# Shaping an antibody against Bacillus subtilis YjpA

The antibody Fv studied here covers a helix of YjpA, an uncharacterized Bacillus subtilis protein, along with the neighboring strand and loops. This surface mixes exposed hydrophobic side chains with charged and polar ones.

Target sequence: MYTYLMLTMRTEKFNQEHVAGHYEFLDRLQAEKRLKMFGPFSDATGGAYVIEADSLEEAAEIGHADPLVASGSSELTIKEWKLKK

Starting design: VH: EVQLLESGGGLVQPGGSLRLSCAASGFTVIDDFMSWVRQAPGKGLEWVSSIFEFIDITYYADSVKGRFTISRDNSKNTLYLQMNSLRAEDTAVYYCARVLYLVPLYEDDEDVWGQGTTVTVSS VL: QAVLTQPASLSASPGASASLTCTLRSGIDVNYKNVYWYQQKPGSPPQYLLRYLSDSDKQQGSGVPSRFSGSKDASANAGILLISGLQSEDEADYYCMIYLEIALVFGGGTKLTVL

Co-folded model of the target and the binder:
Amino acid sequence: MYTYLMLTMRTEKFNQEHVAGHYEFLDRLQAEKRLKMFGPFSDATGGAYVIEADSLEEAAEIGHADPLVASGSSELTIKEWKLKK
Amino acid sequence: EVQLLESGGGLVQPGGSLRLSCAASGFTVIDDFMSWVRQAPGKGLEWVSSIFEFIDITYYADSVKGRFTISRDNSKNTLYLQMNSLRAEDTAVYYCARVLYLVPLYEDDEDVWGQGTTVTVSS
Amino acid sequence: QAVLTQPASLSASPGASASLTCTLRSGIDVNYKNVYWYQQKPGSPPQYLLRYLSDSDKQQGSGVPSRFSGSKDASANAGILLISGLQSEDEADYYCMIYLEIALVFGGGTKLTVL
């Protein structure tokens, strides 16, 4: 398991109708014990969440299922994070 | 200490308008997901509206869409519910609540509710 | 069809346990939902009791006695509030709640009588 930062920055196609689906998507990740943290940015430009996955390919599969990303409302950037405690 | 205090309730005729206020202390309303929840006499809890932290994304129950507007004034640390075209079925105690969505592992914050303000819609 | 169904009333003796159920509508899987529980006494606002997602992901409300606990019955698609060692002050209305597409959805409430 590796840690991935999932950055979801809004595009010009952002539509509020997909935010509800994004939080349902996060509920599923939390229930699967993959979601470590999440939240919107205070400047309202997007948000981020942190997940555990076995590979970058798996993290990408997860992140592209996010309604914000799939709809084009947000652009996804994924970084493997060597998180220190 | 986190506290919420509602005000602005009262008696109003059907078709009238009323604005509820919820003064917050111990936290900043823009930082949290904020909600209005109501309870008709002898009935259960009914979600009315919510406003998202940091952004002006708002959600409404179908029963109030187009008639009610949730907003906030960050300079006064206050949440509002503007209620227009009031109906008898809007008669209820209205609670302001901070109901936290997906509580993070590091935060021990919990839901906070105000004492409520009563709205009576009657001829 | 109601999203959350709670029995309207439940009675139990002092010192016994009460198990309050919150059944989710078909199509909403309780395993993927945080179930929130609230206590409300006459004339008072609801008071947060606890949140339960799983045994490893749950939260007890501040000052809420440990005799209040959450669980789930996946086969019944239900959240459960267990109150052990019932006391007279536990007589109240109990509401469950879930988030569904951001909306807060409450059950109809259960009136618990301790007698």
């Amino acid at each position: 398991m590796y840690t991935y930062l999932m950055l979801t920055m809004r595009t010009e196609k952002f539509n509020q109708e997909h935010v509800a689906g994004h939080y349902e998507f996060l509920d599923r990740l939390q229930a699967e014990k993959r979601l470590k943290m999440f939240g919107p940015f205070s400047d309202a430009t997007g948000g981020a969440y942190v997940i555990e996955a076995d590979s970058l390919e798996e993290a990408a599969e997860i992140g592209h299922a996010d309604p914000l990303v799939a709809s084009g409302s947000s652009e996804l950037t994924i970084k493997e994070w060597k998180l220190k405690k | 200490e986190v506290q919420l205090l509602e005000s602005g309730g009262g008696l109003v005729q059907p078709g009238g308008s009323l604005r509820l206020s919820c003064a917050a202390s111990g936290f900043t309303v823009i930082d949290d997901f904020m909600s209005w929840v109501r309870q008709a006499p002898g009935k259960g809890l009914e979600w009315v509206s919510s406003i998202f932290e940091f952004i002006d994304i708002t959600y409404y129950a179908d029963s109030v869409k187009g008639r009610f507007t949730i907003s906030r004034d960050n300079s006064k640390n206050t949440l509002y519910l503007q209620m227009n075209s009031l109906r008898a079925e809007d008669t209820a105690v209205y609670y302001c609540a901070r109901v936290l969505y997906l509580v993070p592992l590091y935060e021990d914050d919990e839901d906070v509710w105000g004492q409520g303000t009563t709205v009576t819609v009657s001829s | 069809q109601a999203v959350l169904t709670q029995p309207a009333s439940l009675s139990a003796s002092p010192g016994a346990s009460a198990s309050l159920t919150c059944t989710l509508r078909s199509g909403i899987d309780v395993n993927y939902k945080n179930v929130y529980w609230y206590q409300q006494k006459p004339g008072s606002p609801p008071q947060y009791l606890l949140r339960y997602l799983s045994d490893s992901d749950k939260q007890q409300g501040s000052g809420v006695p440990s005799r209040f606990s959450g669980s789930k019955d996946a086969s019944a698609n239900a959240g459960i509030l267990l109150i052990s060692g019932l006391q007279s002050e536990d007589e109240a209305d109990y509401y469950c709640m879930i988030y569904l597409e951001i909306a807060l959805v409450f059950g109809g409430g259960t009136k618990l009588t301790v007698l």

All structures are computer models, and the effects on binding are predicted from them rather than measured. Residues are numbered sequentially along each chain, without an antibody numbering scheme. Binder residues are labelled heavy or light. Each round mutates the working design, the best so far, and its mutations carry forward only where stated.

## Round 1

What does heavy F33→I/F52→L do to the starting design?

Prediction: Modelled affinity rises slightly, and both mutations carry forward. In CDR-H2, heavy F52 rests against target V19 and Y23, which the smaller leucine only grazes. In CDR-H1, heavy I33 brushes target Y23, where phenylalanine had no stable contact. These faint contacts do not explain the gain.

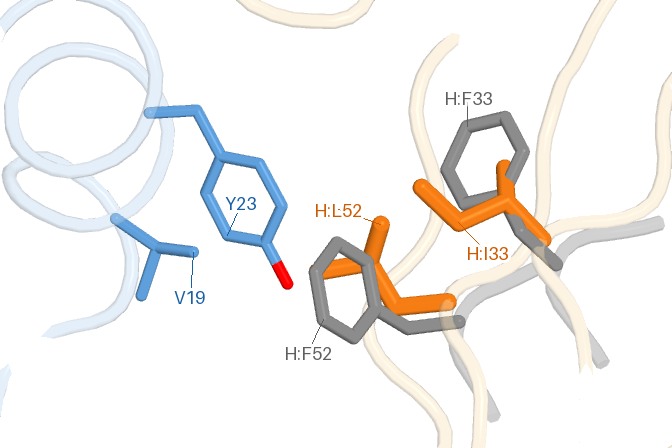
Heavy F33→I/F52→L near target V19 and Y23, with old side chains gray, new ones orange and target residues blue. These views use one predicted model apiece and draw its polar contacts as dashes; the discussion ignores those that don't recur across predictions.

## Round 2

How does heavy D32→Y/Y101→F fare?

Prediction: Computed affinity falls. Heavy 32 has no lasting contact either way. In CDR-H3, heavy F101 lies against target Y23, L26 and F38, but lacks the hydroxyl for tyrosine's hydrogen bonds to target D27 and the Y23 backbone. That loss may contribute, though neither mutation is tested alone.

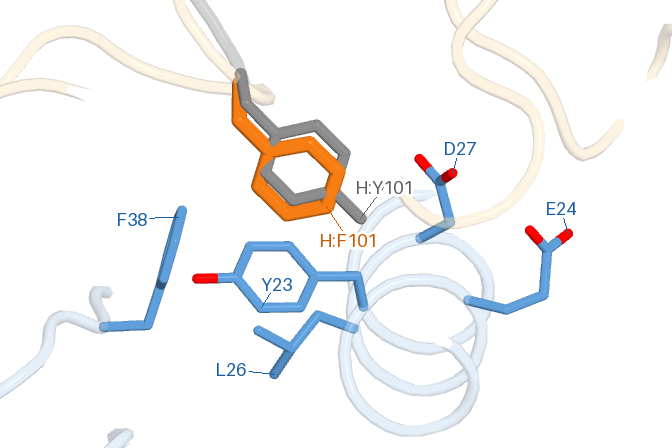
Heavy Y101→F among target Y23, L26, D27 and F38.

## Round 3

What follows from heavy L102→G?

Prediction: There is a slight rise in predicted affinity, and glycine joins the working design. Leucine at this CDR-H3 position meets target L26, Q30 and F38, whereas glycine only skims F38. The contacts offer no reason for the improvement.

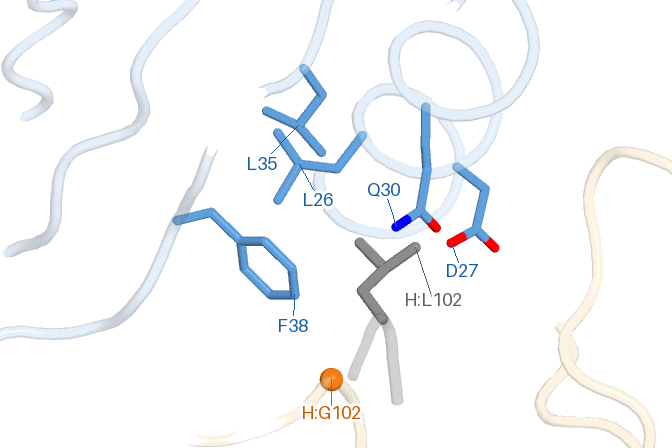
Heavy L102→G beside target L26, Q30 and F38.

## Round 4

What happens with heavy Y101→E?

Prediction: Expected affinity falls sharply. Tyrosine contacts target Y23, D27 and F38, with hydrogen bonds to D27 and the Y23 backbone. Glutamate keeps only the packing against Y23, and the salt bridge from light K33 to target D27 also disappears. Replacing a ring with a negative charge probably suits this partly hydrophobic, partly acidic patch poorly.

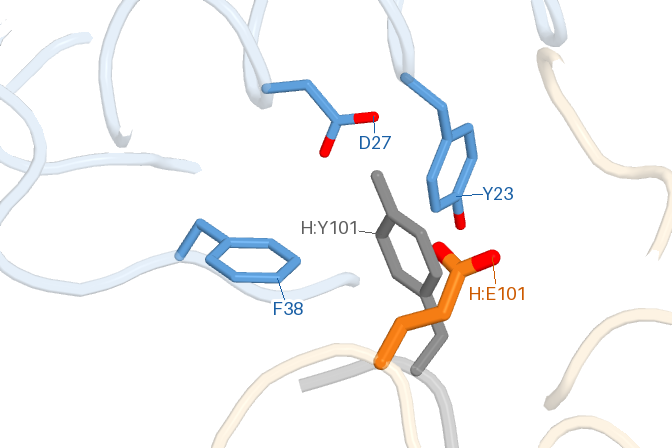
Heavy Y101→E with target Y23, D27 and F38.

## Round 5

What comes of heavy G102→L/light Y32→E?

Prediction: Modelled affinity holds about level. The restored leucine makes a backbone hydrogen bond to target Q30, and neighboring heavy V103 gains contact with target Q30, L35 and F38. In CDR-L1, light E32 stays against target R28 but gives up tyrosine's contact with target A31.

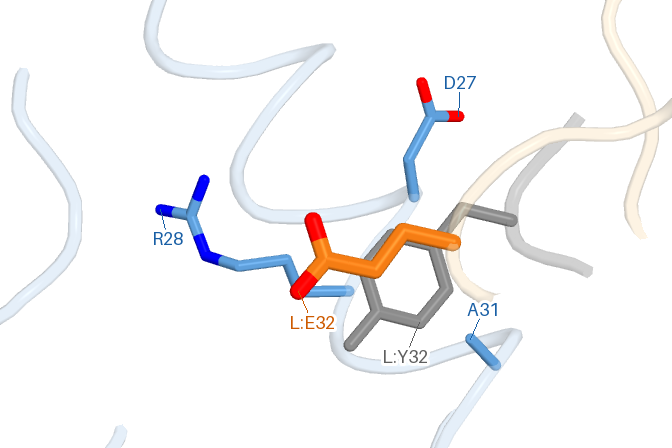
Light Y32→E near target R28 and A31.

## Round 6

How does light I102→V compare?

Prediction: Computed affinity is essentially unchanged. Isoleucine in CDR-L3 leans on target Y23, and valine meets both A20 and Y23. Either branched hydrophobic side chain seems adequate for this stretch of helix.

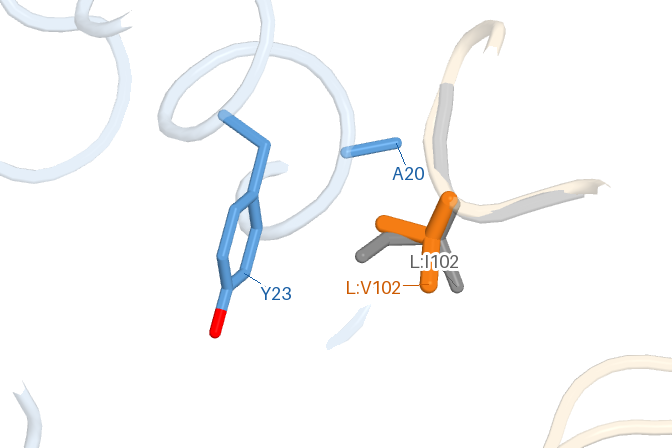
Light I102→V beside target A20 and Y23.

## Round 7

What is the effect of heavy Y59→W/heavy Y101→W/light K33→N?

Prediction: Expected affinity falls steeply. Beforehand, heavy Y59 grazes the helix, heavy Y101 hydrogen-bonds to it, and light K33 forms salt bridges with target E24 and D27. The variant cannot be placed reliably, so its contacts are unknown. Added bulk and lost charge are both plausible causes.

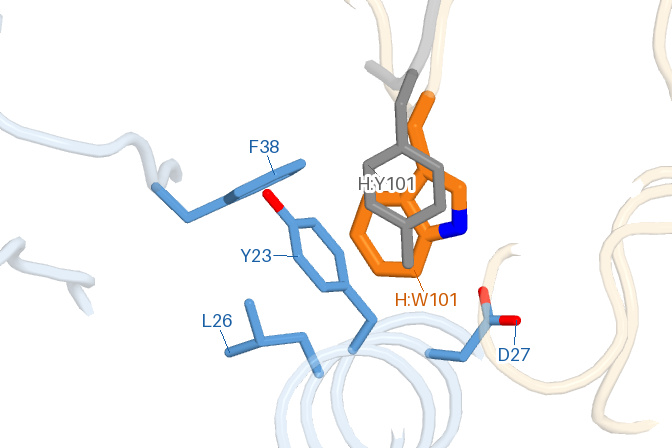
Heavy Y101→W with target Y23, D27 and F38.

## Round 8

Where does heavy F54→L/heavy Y59→F/light E101→H lead?

Prediction: The result is a large fall in modelled affinity. In CDR-H2, heavy L54 keeps target P40 and S42 but loses F41, while heavy F59 settles on target A20. The backbone hydrogen bond of light 101 moves from target E24 to D27. The binder also shifts, losing the bond from heavy T58 to target Q16, and no single mutation can be blamed.

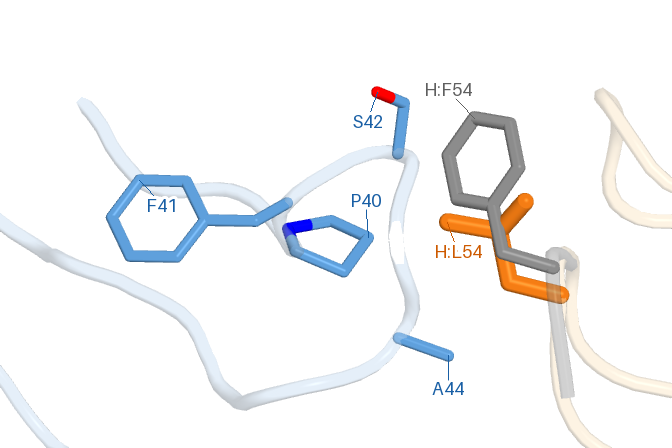
Heavy F54→L near target P40, F41 and S42.

## Round 9

What does heavy I55→S/heavy V103→F/light Y99→R do?

Prediction: Computed affinity rises, and all three mutations enter the working design. Heavy V103 has no stable contact, but phenylalanine spreads across target Q30, L35, K36, M37 and F38. Heavy S55 loosens the contact with target A44, and light R99 just reaches target E24 and D27.

Elsewhere, heavy Y59 gains hydrogen bonds to the backbone of target Q16 and A20, while heavy Y101 loses its own. Burying the new ring and adding positive charge near the acids could both help, but their shares are unresolved.

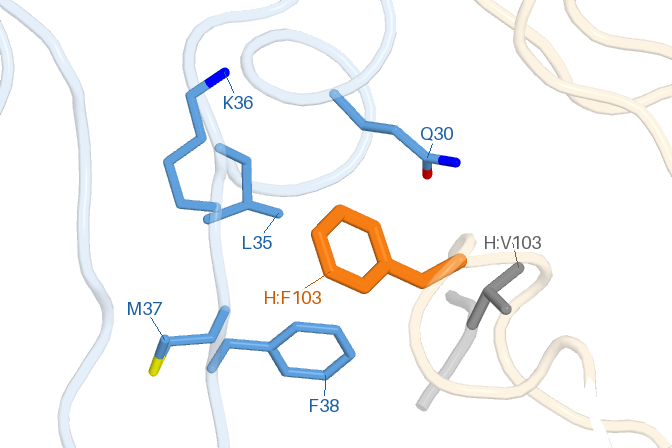
Heavy V103→F near target Q30 and L35 through F38, with the old binder overlaid on the new pose.

## Round 10

How does heavy I57→D/heavy F103→V/light R99→F turn out?

Prediction: Modelled affinity falls. In CDR-H2, heavy D57 trades contact with target F14 for a salt bridge to target R10. Heavy V103 merely brushes target Q30, and light 99 stays peripheral. Lost hydrophobic contact may outweigh the new charge pair.

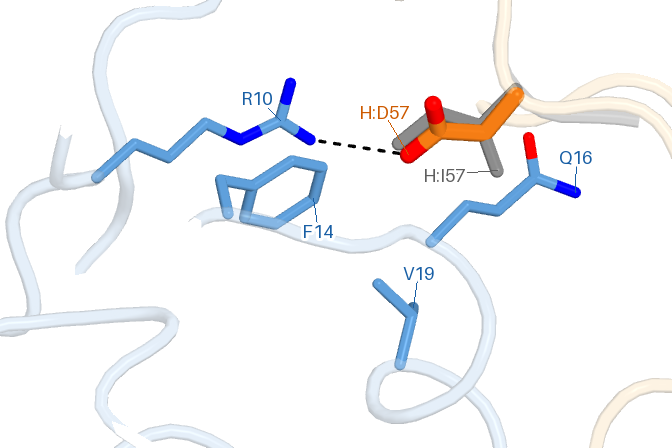
Heavy I57→D among target R10, F14 and Q16.

## Round 11

What about heavy I57→W/light Y32→L/light S56→Q?

Prediction: Expected affinity hardly moves. Heavy W57 keeps target F14 and Q16 and adds R10 and V19. Light L32 retains target A31 but loses R28, while light Q56 preserves the hydrogen bond to target K33. Gains and losses may cancel.

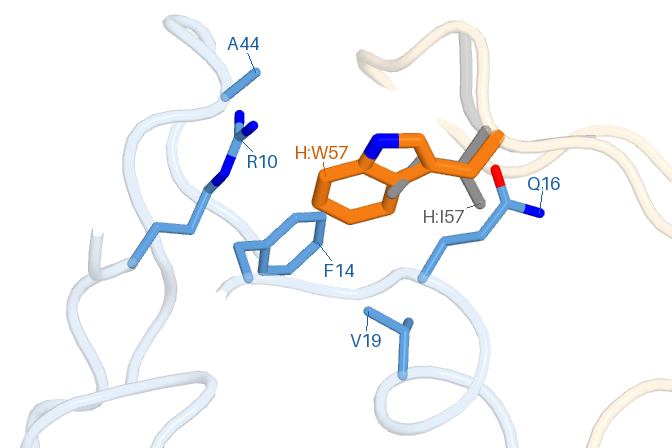
Heavy I57→W with target R10, F14, Q16 and V19.

## Round 12

What results from heavy Y101→F/light E101→N?

Prediction: The pair lowers computed affinity. Heavy Y101 sits against target Y23 and F38, but phenylalanine finds no steady partner. Light N101 keeps the contact with target A20 and the backbone bond to E24. As in round 2, the missing hydroxyl is a suspect, although the tyrosine's hydrogen bonds to the target are already absent here.

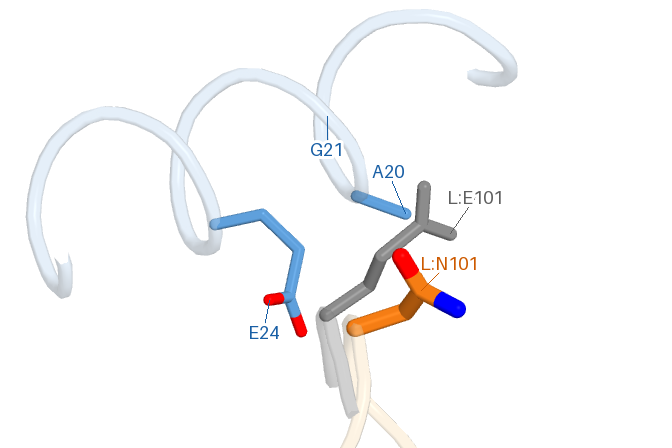
Light E101→N beside target A20, G21 and E24.

## Round 13

How does the working design respond to heavy Y101→D?

Prediction: Its modelled affinity falls. Aspartate keeps target F38 and adds a backbone hydrogen bond to target Q30, but loses target Y23. Together with round 4, this suggests that an acid is a poor substitute for the ring so close to target D27.

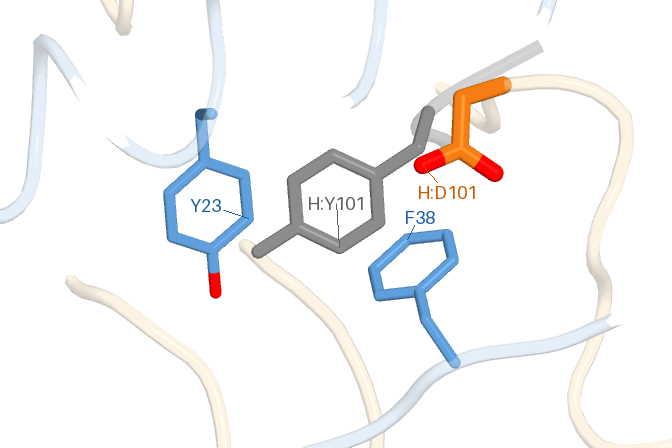
Heavy Y101→D near target Y23 and F38.

## Round 14

What happens with heavy E53→P/light R99→F?

Prediction: Expected affinity stays about the same. Proline in CDR-H2 meets target P40 as glutamate does, and light F99 remains at the fringe of target E24 and D27. Heavy Y101 regains its hydrogen bonds as heavy Y59 loses its own. A positive charge at light 99 appears dispensable here.

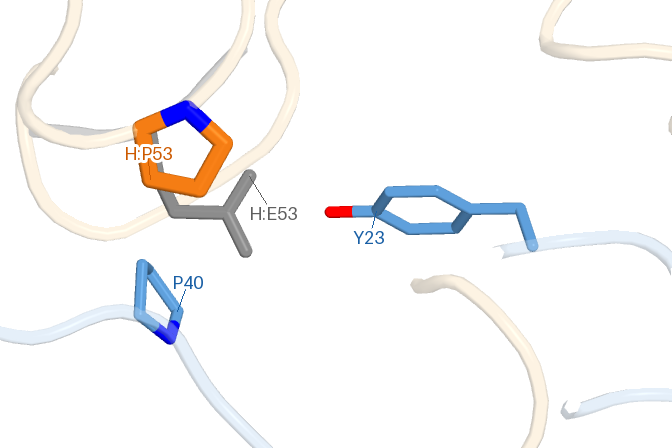
Heavy E53→P with target Y23 and P40.

## Round 15

How does heavy F103→P/light N34→T/light E101→P fare?

Prediction: Little changes in computed affinity. Of the ring's target contacts, heavy P103 retains only F38, and light T34 loses a faint touch on target Q30. Light P101 gives up a backbone hydrogen bond but lies along target A20, Y23 and E24. Added contact with the helix may offset the loss along the strand.

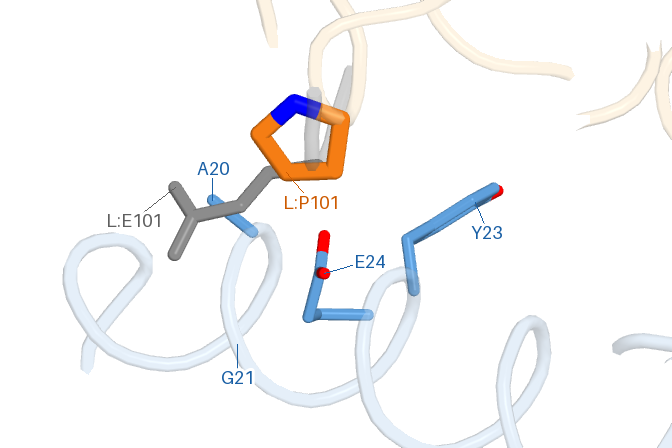
Light E101→P beside target A20, Y23 and E24.

## Round 16

What is the effect of heavy F103→I/L105→V?

Prediction: Modelled affinity falls. Heavy I103 holds target Q30, L35 and F38 but loses K36 and M37, while heavy V105 still meets target M37. The smaller CDR-H3 side chains may cover the strand less well, though round 15 shows that shrinking heavy 103 is not always costly.

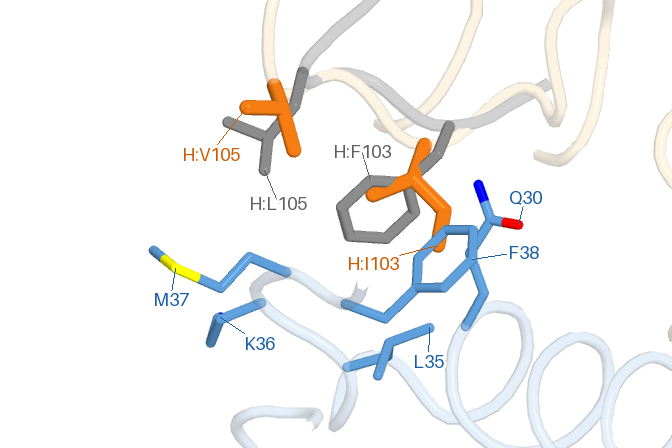
Heavy F103→I/L105→V near target Q30 and L35 through F38.

## Round 17

What comes of light K33→H/I102→M?

Prediction: Expected affinity falls. Light K33 pairs with target E24 and D27, whereas the shorter, mostly neutral histidine makes no lasting contact. Light M102 covers target A20 and Y23 as isoleucine does. The lost salt bridges are the likelier cause, even though light R99 now pairs with target D27.

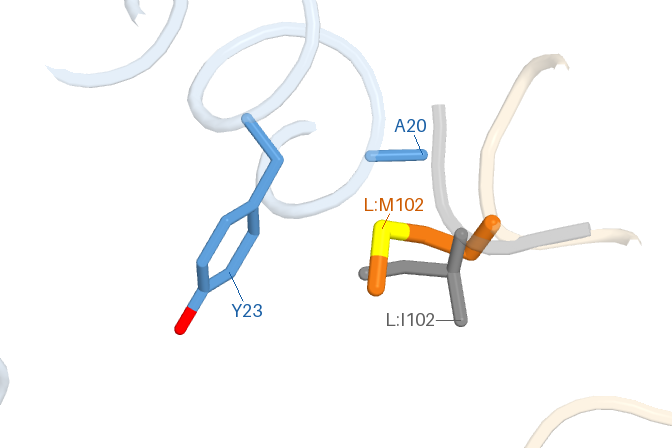
Light I102→M with target A20 and Y23.

## Round 18

What does heavy G102→L do on its own?

Prediction: Computed affinity remains roughly level. Leucine keeps the backbone hydrogen bond to target Q30 and nestles among target Y23, L26, D27, Q30 and F38. Meanwhile, heavy Y101 loses target F38, so the neighbors may be competing for the same surface.

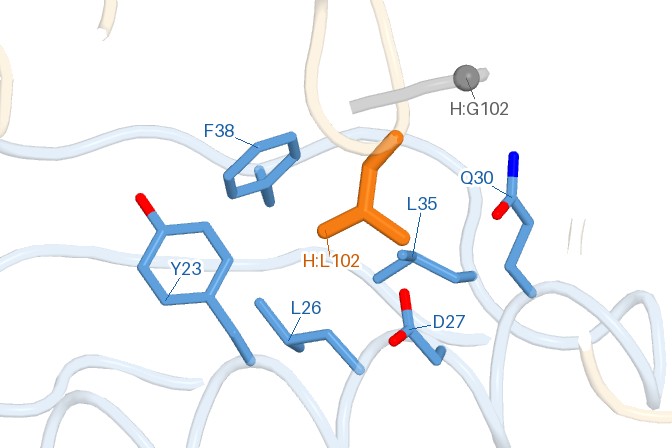
Heavy G102→L among target Y23, L26, D27, Q30 and F38.

## Round 19

How does heavy F103→V/light S54→D compare?

Prediction: Modelled affinity is much the same. Valine keeps target Q30 and F38 but loses L35 through M37. In CDR-L2, light D54 turns a hydrogen bond with target K33 into a salt bridge, which may make up for the missing ring.

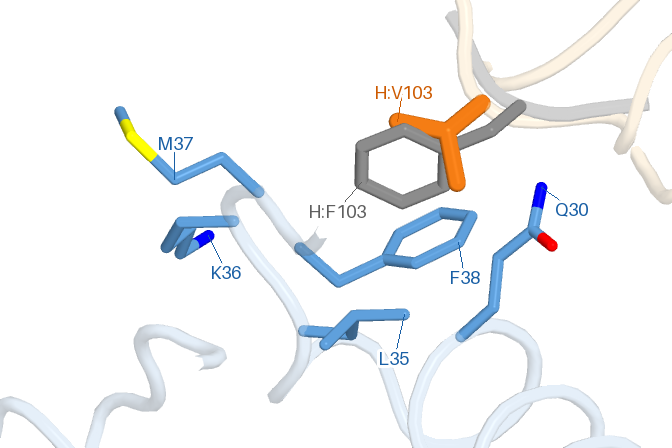
Heavy F103→V beside target Q30 and L35 through F38.

## Which design ranks highest?

The working design from round 9 is best overall, with a confidently modelled interface and predicted affinity far above that of the start. It carries heavy F33→I/F52→L/I55→S/L102→G/V103→F and light Y99→R.

Final design: VH: EVQLLESGGGLVQPGGSLRLSCAASGFTVIDDIMSWVRQAPGKGLEWVSSILEFSDITYYADSVKGRFTISRDNSKNTLYLQMNSLRAEDTAVYYCARVLYGFPLYEDDEDVWGQGTTVTVSS VL: QAVLTQPASLSASPGASASLTCTLRSGIDVNYKNVYWYQQKPGSPPQYLLRYLSDSDKQQGSGVPSRFSGSKDASANAGILLISGLQSEDEADYYCMIRLEIALVFGGGTKLTVL

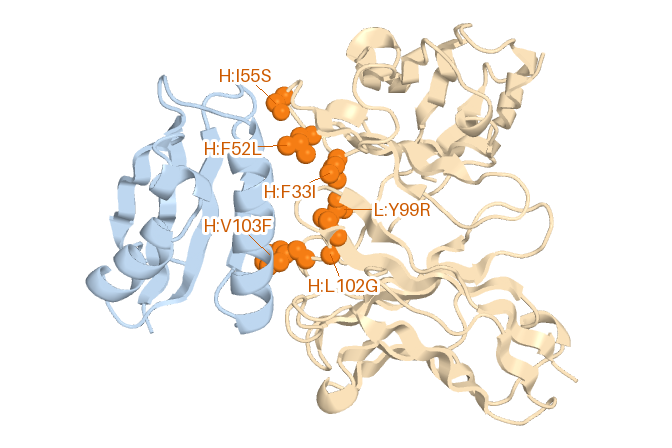
The whole final complex, with the target pale blue, the binder pale orange and side chains that differ from the start as orange spheres.

## What does this target want from a binder?

The predictions favor tyrosine at heavy 101, against target Y23 and F38, and lysine at light 33, facing target E24 and D27. Every variant replacing either ranks lower, although only the acids at heavy 101 are tested alone. They also favor a design with phenylalanine at heavy 103, covering target L35 through F38, though smaller residues there break even in some combinations.

Around this core, the preferred models have hydrophobic side chains at heavy 57, by target F14, and light 102, by target A20 and Y23. Heavy Y59 bonds to the helix backbone, and polar residues at light 54 and 56 meet target K33. Heavy 102 accepts glycine or leucine, showing that more contact need not mean higher predicted affinity.

The predictions argue most directly against an acid at heavy 101. With less certainty, they discourage removing that tyrosine's hydroxyl, neutralizing light 33, placing an acid at heavy 57, or replacing several of the aromatic residues at heavy 54, 59 and 101 at once.